Designing an antibody against the exodeoxyribonuclease 7 small subunit

The target is the exodeoxyribonuclease 7 small subunit from Desulfovibrionaceae: MTQATPRDTFEARATRLKEVVAALEKPDVPLEEAVALYKEGLTLARDCRQRLEQARHEVELLTREGQPEAAQ

The starting antibody Fv, numbered sequentially along each chain, is: VH: QVQLVQSGAEVKKPGASVKVSCKASGYTFIKYVINWVRQATGQGLEWMGGMVPIVQEAGYAQKFQGRVTMTTNTAISTAYMELSSLRSEDTAVYYCVRAKIDFFIPFAGKLEGPWGQGTLVTVSS VL: QSVLTQPPSASGTPGQRVTISCSGSSSNIGRYDVSWYQQLPGTAPKLLIYSNNKRPSGVPDRFSGSKSGTSASLAIGGLQSEDEADYYCAAVDGSDNDAPVFGGGTRLTVL

Folding the sequences together gives this model.
Amino acid sequence: MTQATPRDTFEARATRLKEVVAALEKPDVPLEEAVALYKEGLTLARDCRQRLEQARHEVELLTREGQPEAAQ
Amino acid sequence: QVQLVQSGAEVKKPGASVKVSCKASGYTFIKYVINWVRQATGQGLEWMGGMVPIVQEAGYAQKFQGRVTMTTNTAISTAYMELSSLRSEDTAVYYCVRAKIDFFIPFAGKLEGPWGQGTLVTVSS
Amino acid sequence: QSVLTQPPSASGTPGQRVTISCSGSSSNIGRYDVSWYQQLPGTAPKLLIYSNNKRPSGVPDRFSGSKSGTSASLAIGGLQSEDEADYYCAAVDGSDNDAPVFGGGTRLTVL
């Protein structure tokens, strides 16, 4: 099984998340589709959040060791 | 055009419950989140919780866990907030607020409005 | 005690520029976007600023927001008498299960 790079996976999920939001905002979305889109959005956001928390932790470690500071 | 219209003022005794309604119009009800925010007289704003009609799930501020229930009836585009075991410090104006879905803040979303007109709940002996 | 700290009052005369501060922490303003709400006397709050510095349609460009570190600021240029209101900052607070939190509010008086 081929694994996508972490950066490509994050960007793909972030892009899909924007598409999910846009789809939910369209008129005339059937209820079944709206529920599925919402659940997909939650899953995508959870995955993106895990990546963002990992990156923030790594920046905090670099800042504590005297490296150039990055925005939190 | 987009409107949230709330039920009228209530006077309650300590220990009672109150249920405030919020009728939405002018948009597709299930596409947004409904939040509840209260404001005691002369005081600031306090978030109580949010309700996601698509999946009928609510999240509550810790302060209100166990005392508040938020529900919706999607057939009539109406949200409800029920607060039990009322005390005098629960005297406040209660607002419903429409929020955009934000999957990183799933129960609150982005509180962009509109806001309902507010419902005064007075708790007195 | 409010998690987001605002001055309880501010004042100015018509035409002046007034700023209202909002001080938080790394768990809220340092990590999440800031919103500002205007509450005119006797009315429900209205969104004034979202995403730190963006204005919804209908909000004049004399209202502006900014954020630096764990603090945010609302600026009102060209102050007008109708700007007399209470102003609240808000952000999500990660230390409170990502619940929204409001500042204590600032009462702006236009002299």

All structures and binding effects described here come from computer prediction rather than laboratory measurement.

True or false: heavy Val52Trp changes binding very little. Prediction: false; binding deteriorates. In CDR-H2, valine rests against target Tyr38. Tryptophan also reaches target Leu42, but the pose shifts, costing heavy Lys31 its hydrogen bond and heavy Phe104 its contacts with target Ala45 and Cys48. The ring is probably too bulky here.

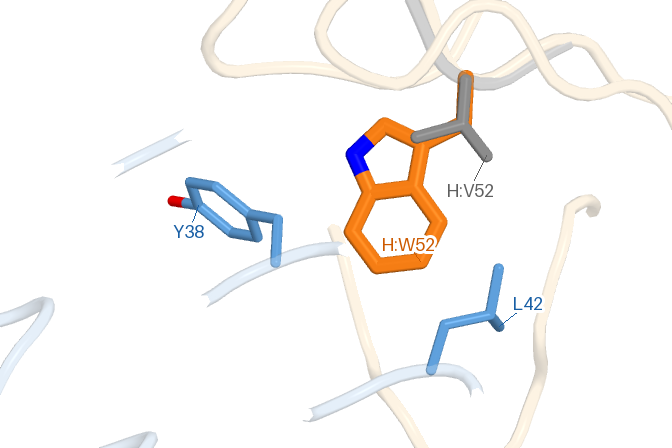
Heavy Val52Trp by target Tyr38 and Leu42, with the old binder overlaid on the new pose (old side chain gray, new orange, target blue). Only one of the repeated predictions is pictured each time, with dashes for its possible hydrogen bonds; the text follows the consensus of the predictions, so the two can differ.

Is binding diminished in the heavy Ile54Ala/light Gly30Ile mutant? Prediction: yes, diminished. Heavy Ile54, in CDR-H2, lies against target Val35 and Tyr38, while alanine reaches only Tyr38. Light position 30 makes no lasting contact either way. Lost hydrophobic packing may outweigh new contacts elsewhere with target Tyr38 and Glu25, though neither replacement is tested alone.

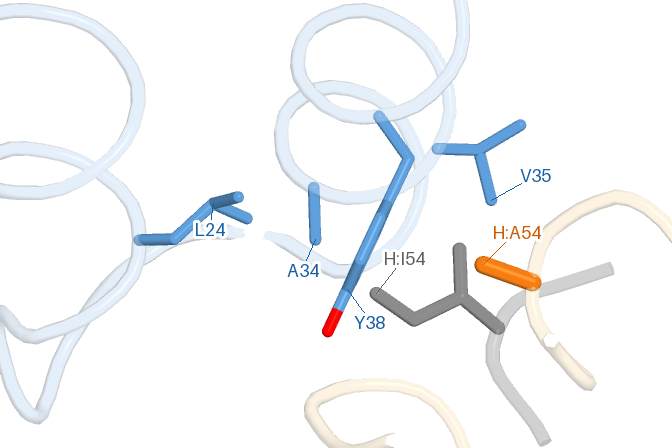
Heavy Ile54Ala near target Leu24, Ala34, Val35 and Tyr38.

Should heavy Phe104Trp be considered a gain-of-binding mutant? Prediction: no, it loses binding. This CDR-H3 phenylalanine sits against target Leu17, Ala45 and Cys48. Tryptophan trades Ala45 for Arg49, suggesting that the larger ring fits this hydrophobic patch less snugly.

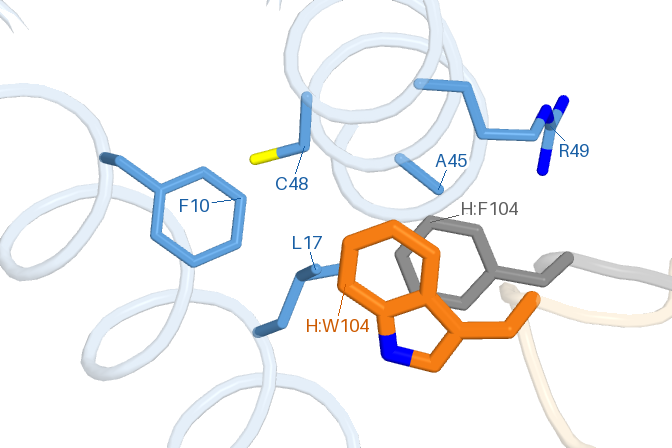
Heavy Phe104Trp among target Phe10, Leu17, Ala45, Cys48 and Arg49.

Does the antibody bind better with heavy Ile101Leu/light Arg31Ser? Prediction: no, worse. Leucine preserves the CDR-H3 contact with target Tyr38. In CDR-L1, serine gives up arginine's salt bridge to target Glu53 but also escapes the like charge of Arg56. The contacts do not settle which replacement is responsible.

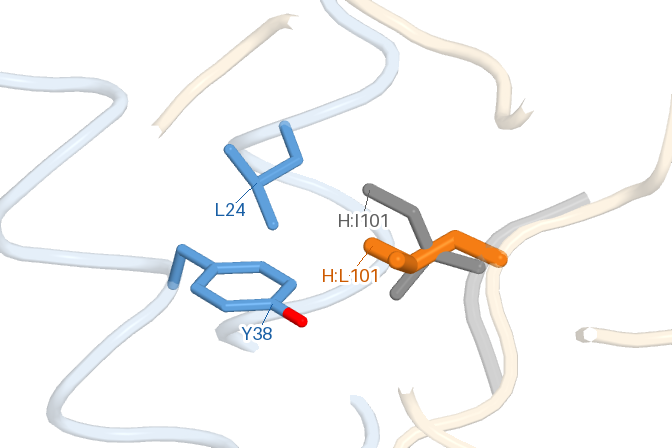
Heavy Ile101Leu near target Leu24 and Tyr38.

True or false: light Ser26Thr/Gly30Tyr changes binding very little. Prediction: true. Neither CDR-L1 position touches the target consistently before or after, which probably explains why the added bulk is tolerated.

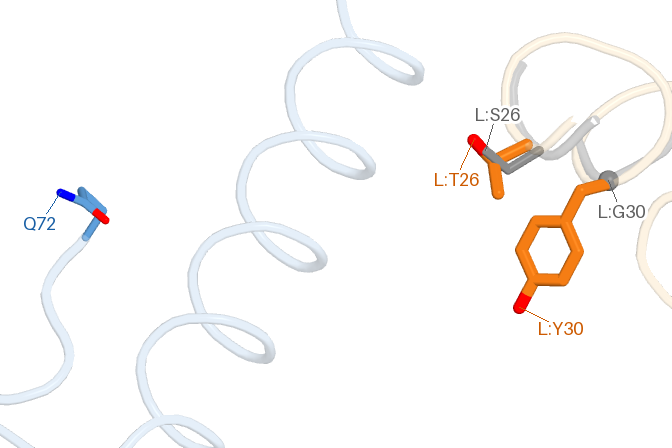
Light Ser26Thr/Gly30Tyr with target Gln72.

Is binding diminished in the heavy Phe103Trp mutant? Prediction: yes, diminished. This CDR-H3 ring nestles among target Leu17, Val20, Val21, Leu24, Tyr38, Gly41 and Leu42. Tryptophan misses Val20, while heavy Phe104 loses target Cys48 and heavy Lys31 loses its hydrogen bond. The pocket seems better sized for phenylalanine.

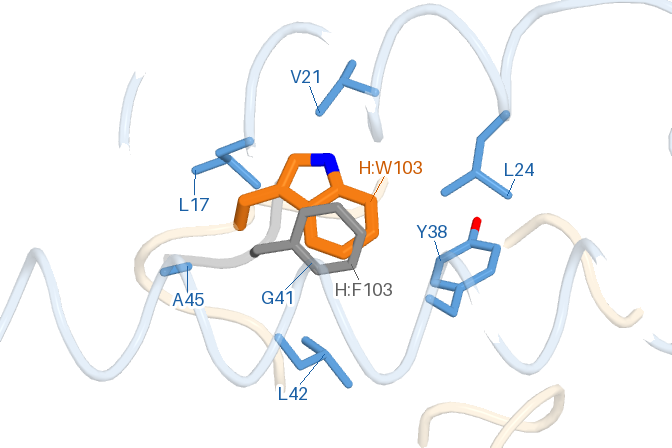
Heavy Phe103Trp among target Leu17, Val21, Leu24, Tyr38, Gly41, Leu42 and Ala45.

Should heavy Phe103Leu/Pro106Thr be considered a gain-of-binding mutant? Prediction: no, it loses binding heavily. The mutant gives up both the pocket-filling ring and a proline that touches target Leu42, and its placement on the target becomes uncertain. Leucine may underfill the pocket and threonine may loosen CDR-H3, but their effects cannot be separated.

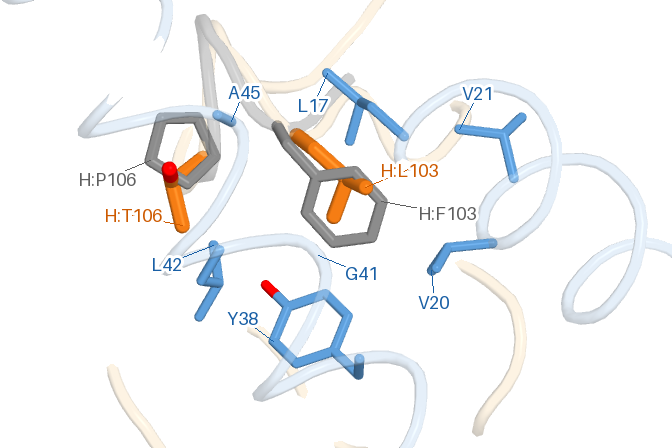
Heavy Phe103Leu/Pro106Thr with target Leu17, Val20, Val21, Tyr38, Gly41, Leu42 and Ala45.

Does the antibody bind better with light Arg31Phe? Prediction: no, about the same. Phenylalanine leans against target Glu53 in place of the salt bridge, and heavy Lys31 gains a hydrogen bond to the backbone of target Glu25. The bridge appears dispensable, perhaps because repulsion from target Arg56 offsets it.

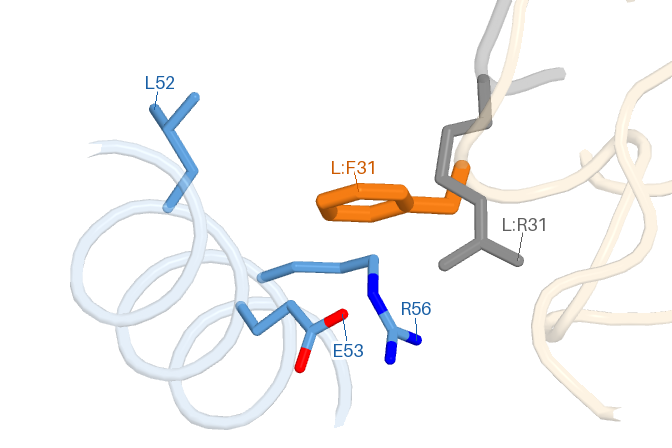
Light Arg31Phe near target Leu52, Glu53 and Arg56.

True or false: light Gly30Tyr/Arg31Lys changes binding very little. Prediction: true. Tyrosine again finds no stable partner, and lysine stays near target Arg56 without bridging to Glu53. This part of CDR-L1 seems to contribute little, and the starting sequence remains the best design so far.

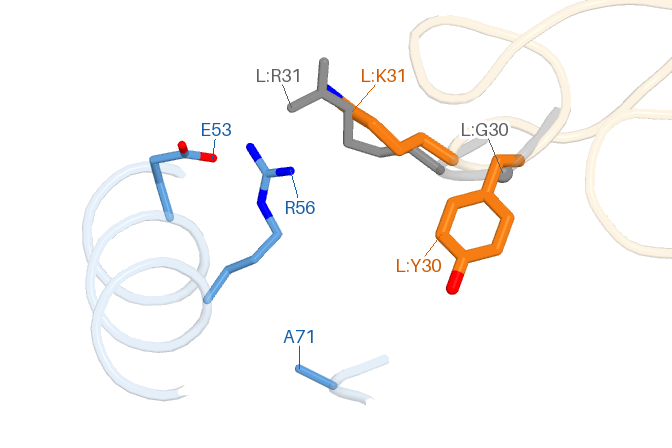
Light Gly30Tyr/Arg31Lys with target Glu53, Arg56 and Ala71.

Is binding diminished in the heavy Phe104Leu mutant? Prediction: yes, diminished. Phenylalanine covers target Leu17, Ala45 and Cys48, whereas the leucine mutant cannot be placed reliably. Since tryptophan also falls short, the patch appears to select for size and shape as well as hydrophobicity.

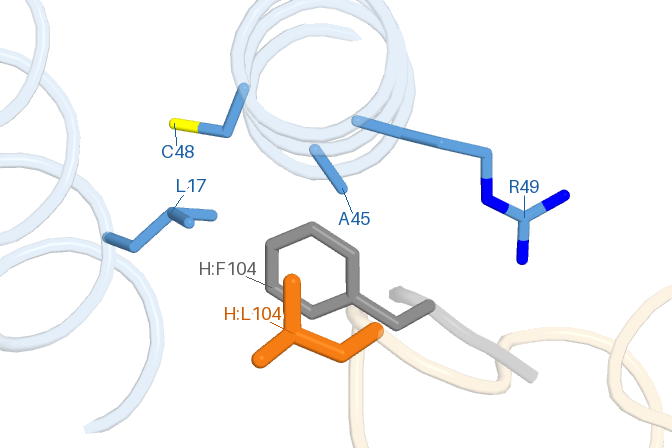
Heavy Phe104Leu near target Leu17, Ala45, Cys48 and Arg49.

Should heavy Ile54Asp be considered a gain-of-binding mutant? Prediction: no, it loses a great deal of binding. Aspartate puts a charge where isoleucine meets target Val35 and Tyr38, and no dependable binding arrangement emerges. Burying a carboxylate against nonpolar side chains is costly, a likely reason this mutant fares worse than the one carrying alanine.

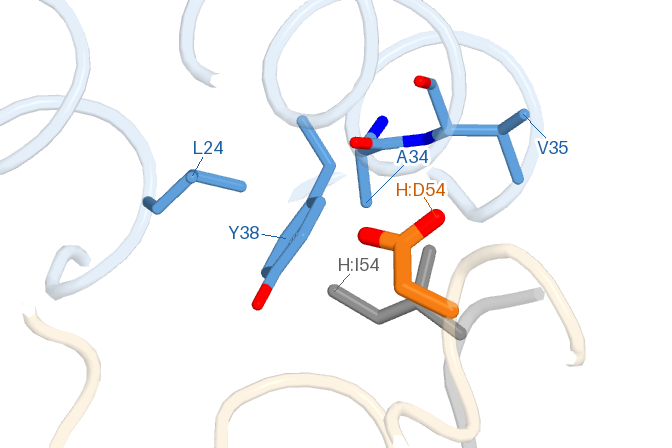
Heavy Ile54Asp near target Leu24, Ala34, Val35 and Tyr38.

Does the antibody bind better with heavy Lys31Gln/light Arg31Lys? Prediction: yes, better. In CDR-H1, lysine hydrogen-bonds to the backbone of target Lys26 and touches Val29. Glutamine instead bonds to the backbone of Leu24, Glu25 and Lys26, where a helix runs into a loop, and rests against Glu25. The new light-chain lysine has no consistent contact. The heavy replacement is thus the likelier cause, though it is not isolated. Both carry forward into the best design so far.

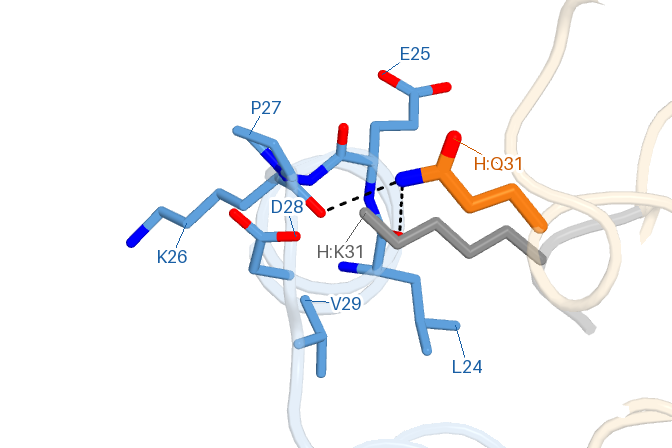
Heavy Lys31Gln beside target Leu24, Glu25, Lys26, Pro27, Asp28 and Val29.

True or false: compared with the best design so far, heavy Gln31Gly changes binding very little. Prediction: false; binding improves. Glycine only grazes target Leu24 and Glu25, so glutamine's hydrogen bonds appear nonessential. Heavy Thr28 now bonds to the backbone of target Glu25 and Lys26, and heavy Tyr32 settles against Glu25. Heavy Ile54 loses target Ala34 and heavy Phe103 loses Leu24, but removing the side chain may let CDR-H1 seat better overall. Glycine is kept.

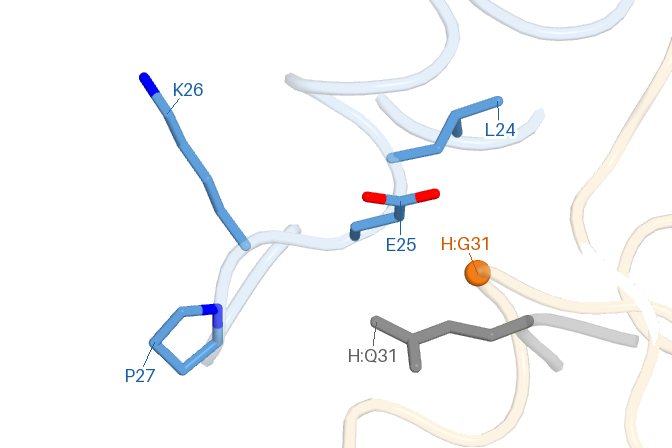
Heavy Gln31Gly beside target Leu24, Glu25, Lys26 and Pro27.

Is binding diminished when heavy Phe104Trp is added to this glycine-bearing design? Prediction: yes, diminished. The backbone hydrogen bond now present between this position and target Arg49 survives, but the ring again exchanges Ala45 for Arg49. The preference for phenylalanine seems to outlast the changes in CDR-H1.

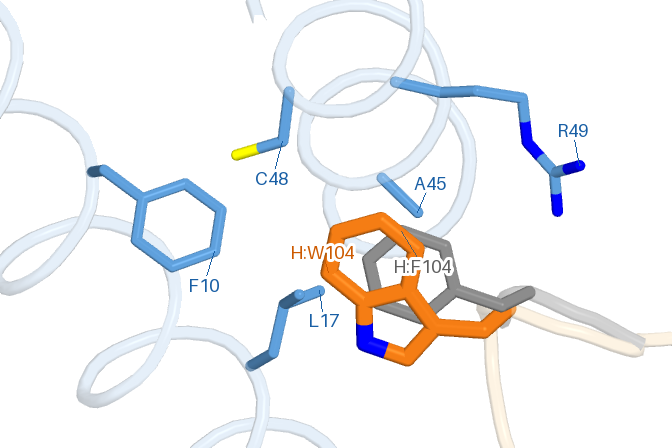
Heavy Phe104Trp in the glycine-bearing design, among target Phe10, Leu17, Ala45, Cys48 and Arg49.

Should heavy Tyr32Leu be considered a gain-of-binding mutant? Prediction: no, it loses binding. Tyrosine lies against target Glu25, which leucine scarcely reaches. Heavy Ile101 also swaps target Tyr38 for Leu24, while heavy Ile54 regains Ala34. The broad ring may help hold the neighboring loops in position.

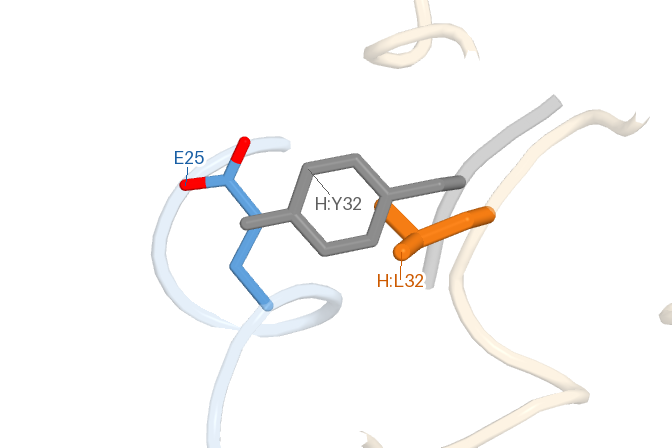
Heavy Tyr32Leu beside target Glu25.

The best design overall carries heavy Lys31Gly/light Arg31Lys and is predicted to bind far better than the start, with moderate confidence in its modelled interface. Its sequence is: VH: QVQLVQSGAEVKKPGASVKVSCKASGYTFIGYVINWVRQATGQGLEWMGGMVPIVQEAGYAQKFQGRVTMTTNTAISTAYMELSSLRSEDTAVYYCVRAKIDFFIPFAGKLEGPWGQGTLVTVSS VL: QSVLTQPPSASGTPGQRVTISCSGSSSNIGKYDVSWYQQLPGTAPKLLIYSNNKRPSGVPDRFSGSKSGTSASLAIGGLQSEDEADYYCAAVDGSDNDAPVFGGGTRLTVL

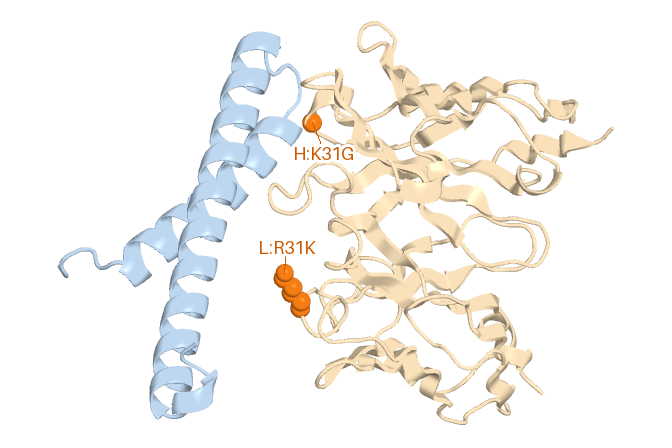
The final complex, with the target pale blue, the antibody pale orange and side chains that differ from the start as orange spheres.

For this target, the predictions favor a hydrophobic interface carried by the heavy chain. Heavy positions 103 and 104 suit phenylalanine, the first among target Leu17, Val20, Val21, Tyr38, Gly41 and Leu42, the second against Leu17, Ala45 and Cys48. Heavy Val52, Ile54, Val55 and Ile101 surround target Tyr38 with branched nonpolar side chains, and heavy Pro106 covers target Leu42.

At the polar edge, the predictions favor glycine at heavy 31 and tyrosine at heavy 32. In that arrangement, heavy Thr28 hydrogen-bonds to the target backbone and heavy Lys100 forms a salt bridge with target Glu25. Light positions 26, 30 and 31 appear more tolerant. The replacements to avoid, by these predictions, are tryptophan at heavy 52, 103 or 104, leucine at heavy 32 or 104, and especially aspartate at heavy 54 or the heavy Phe103Leu/Pro106Thr pair.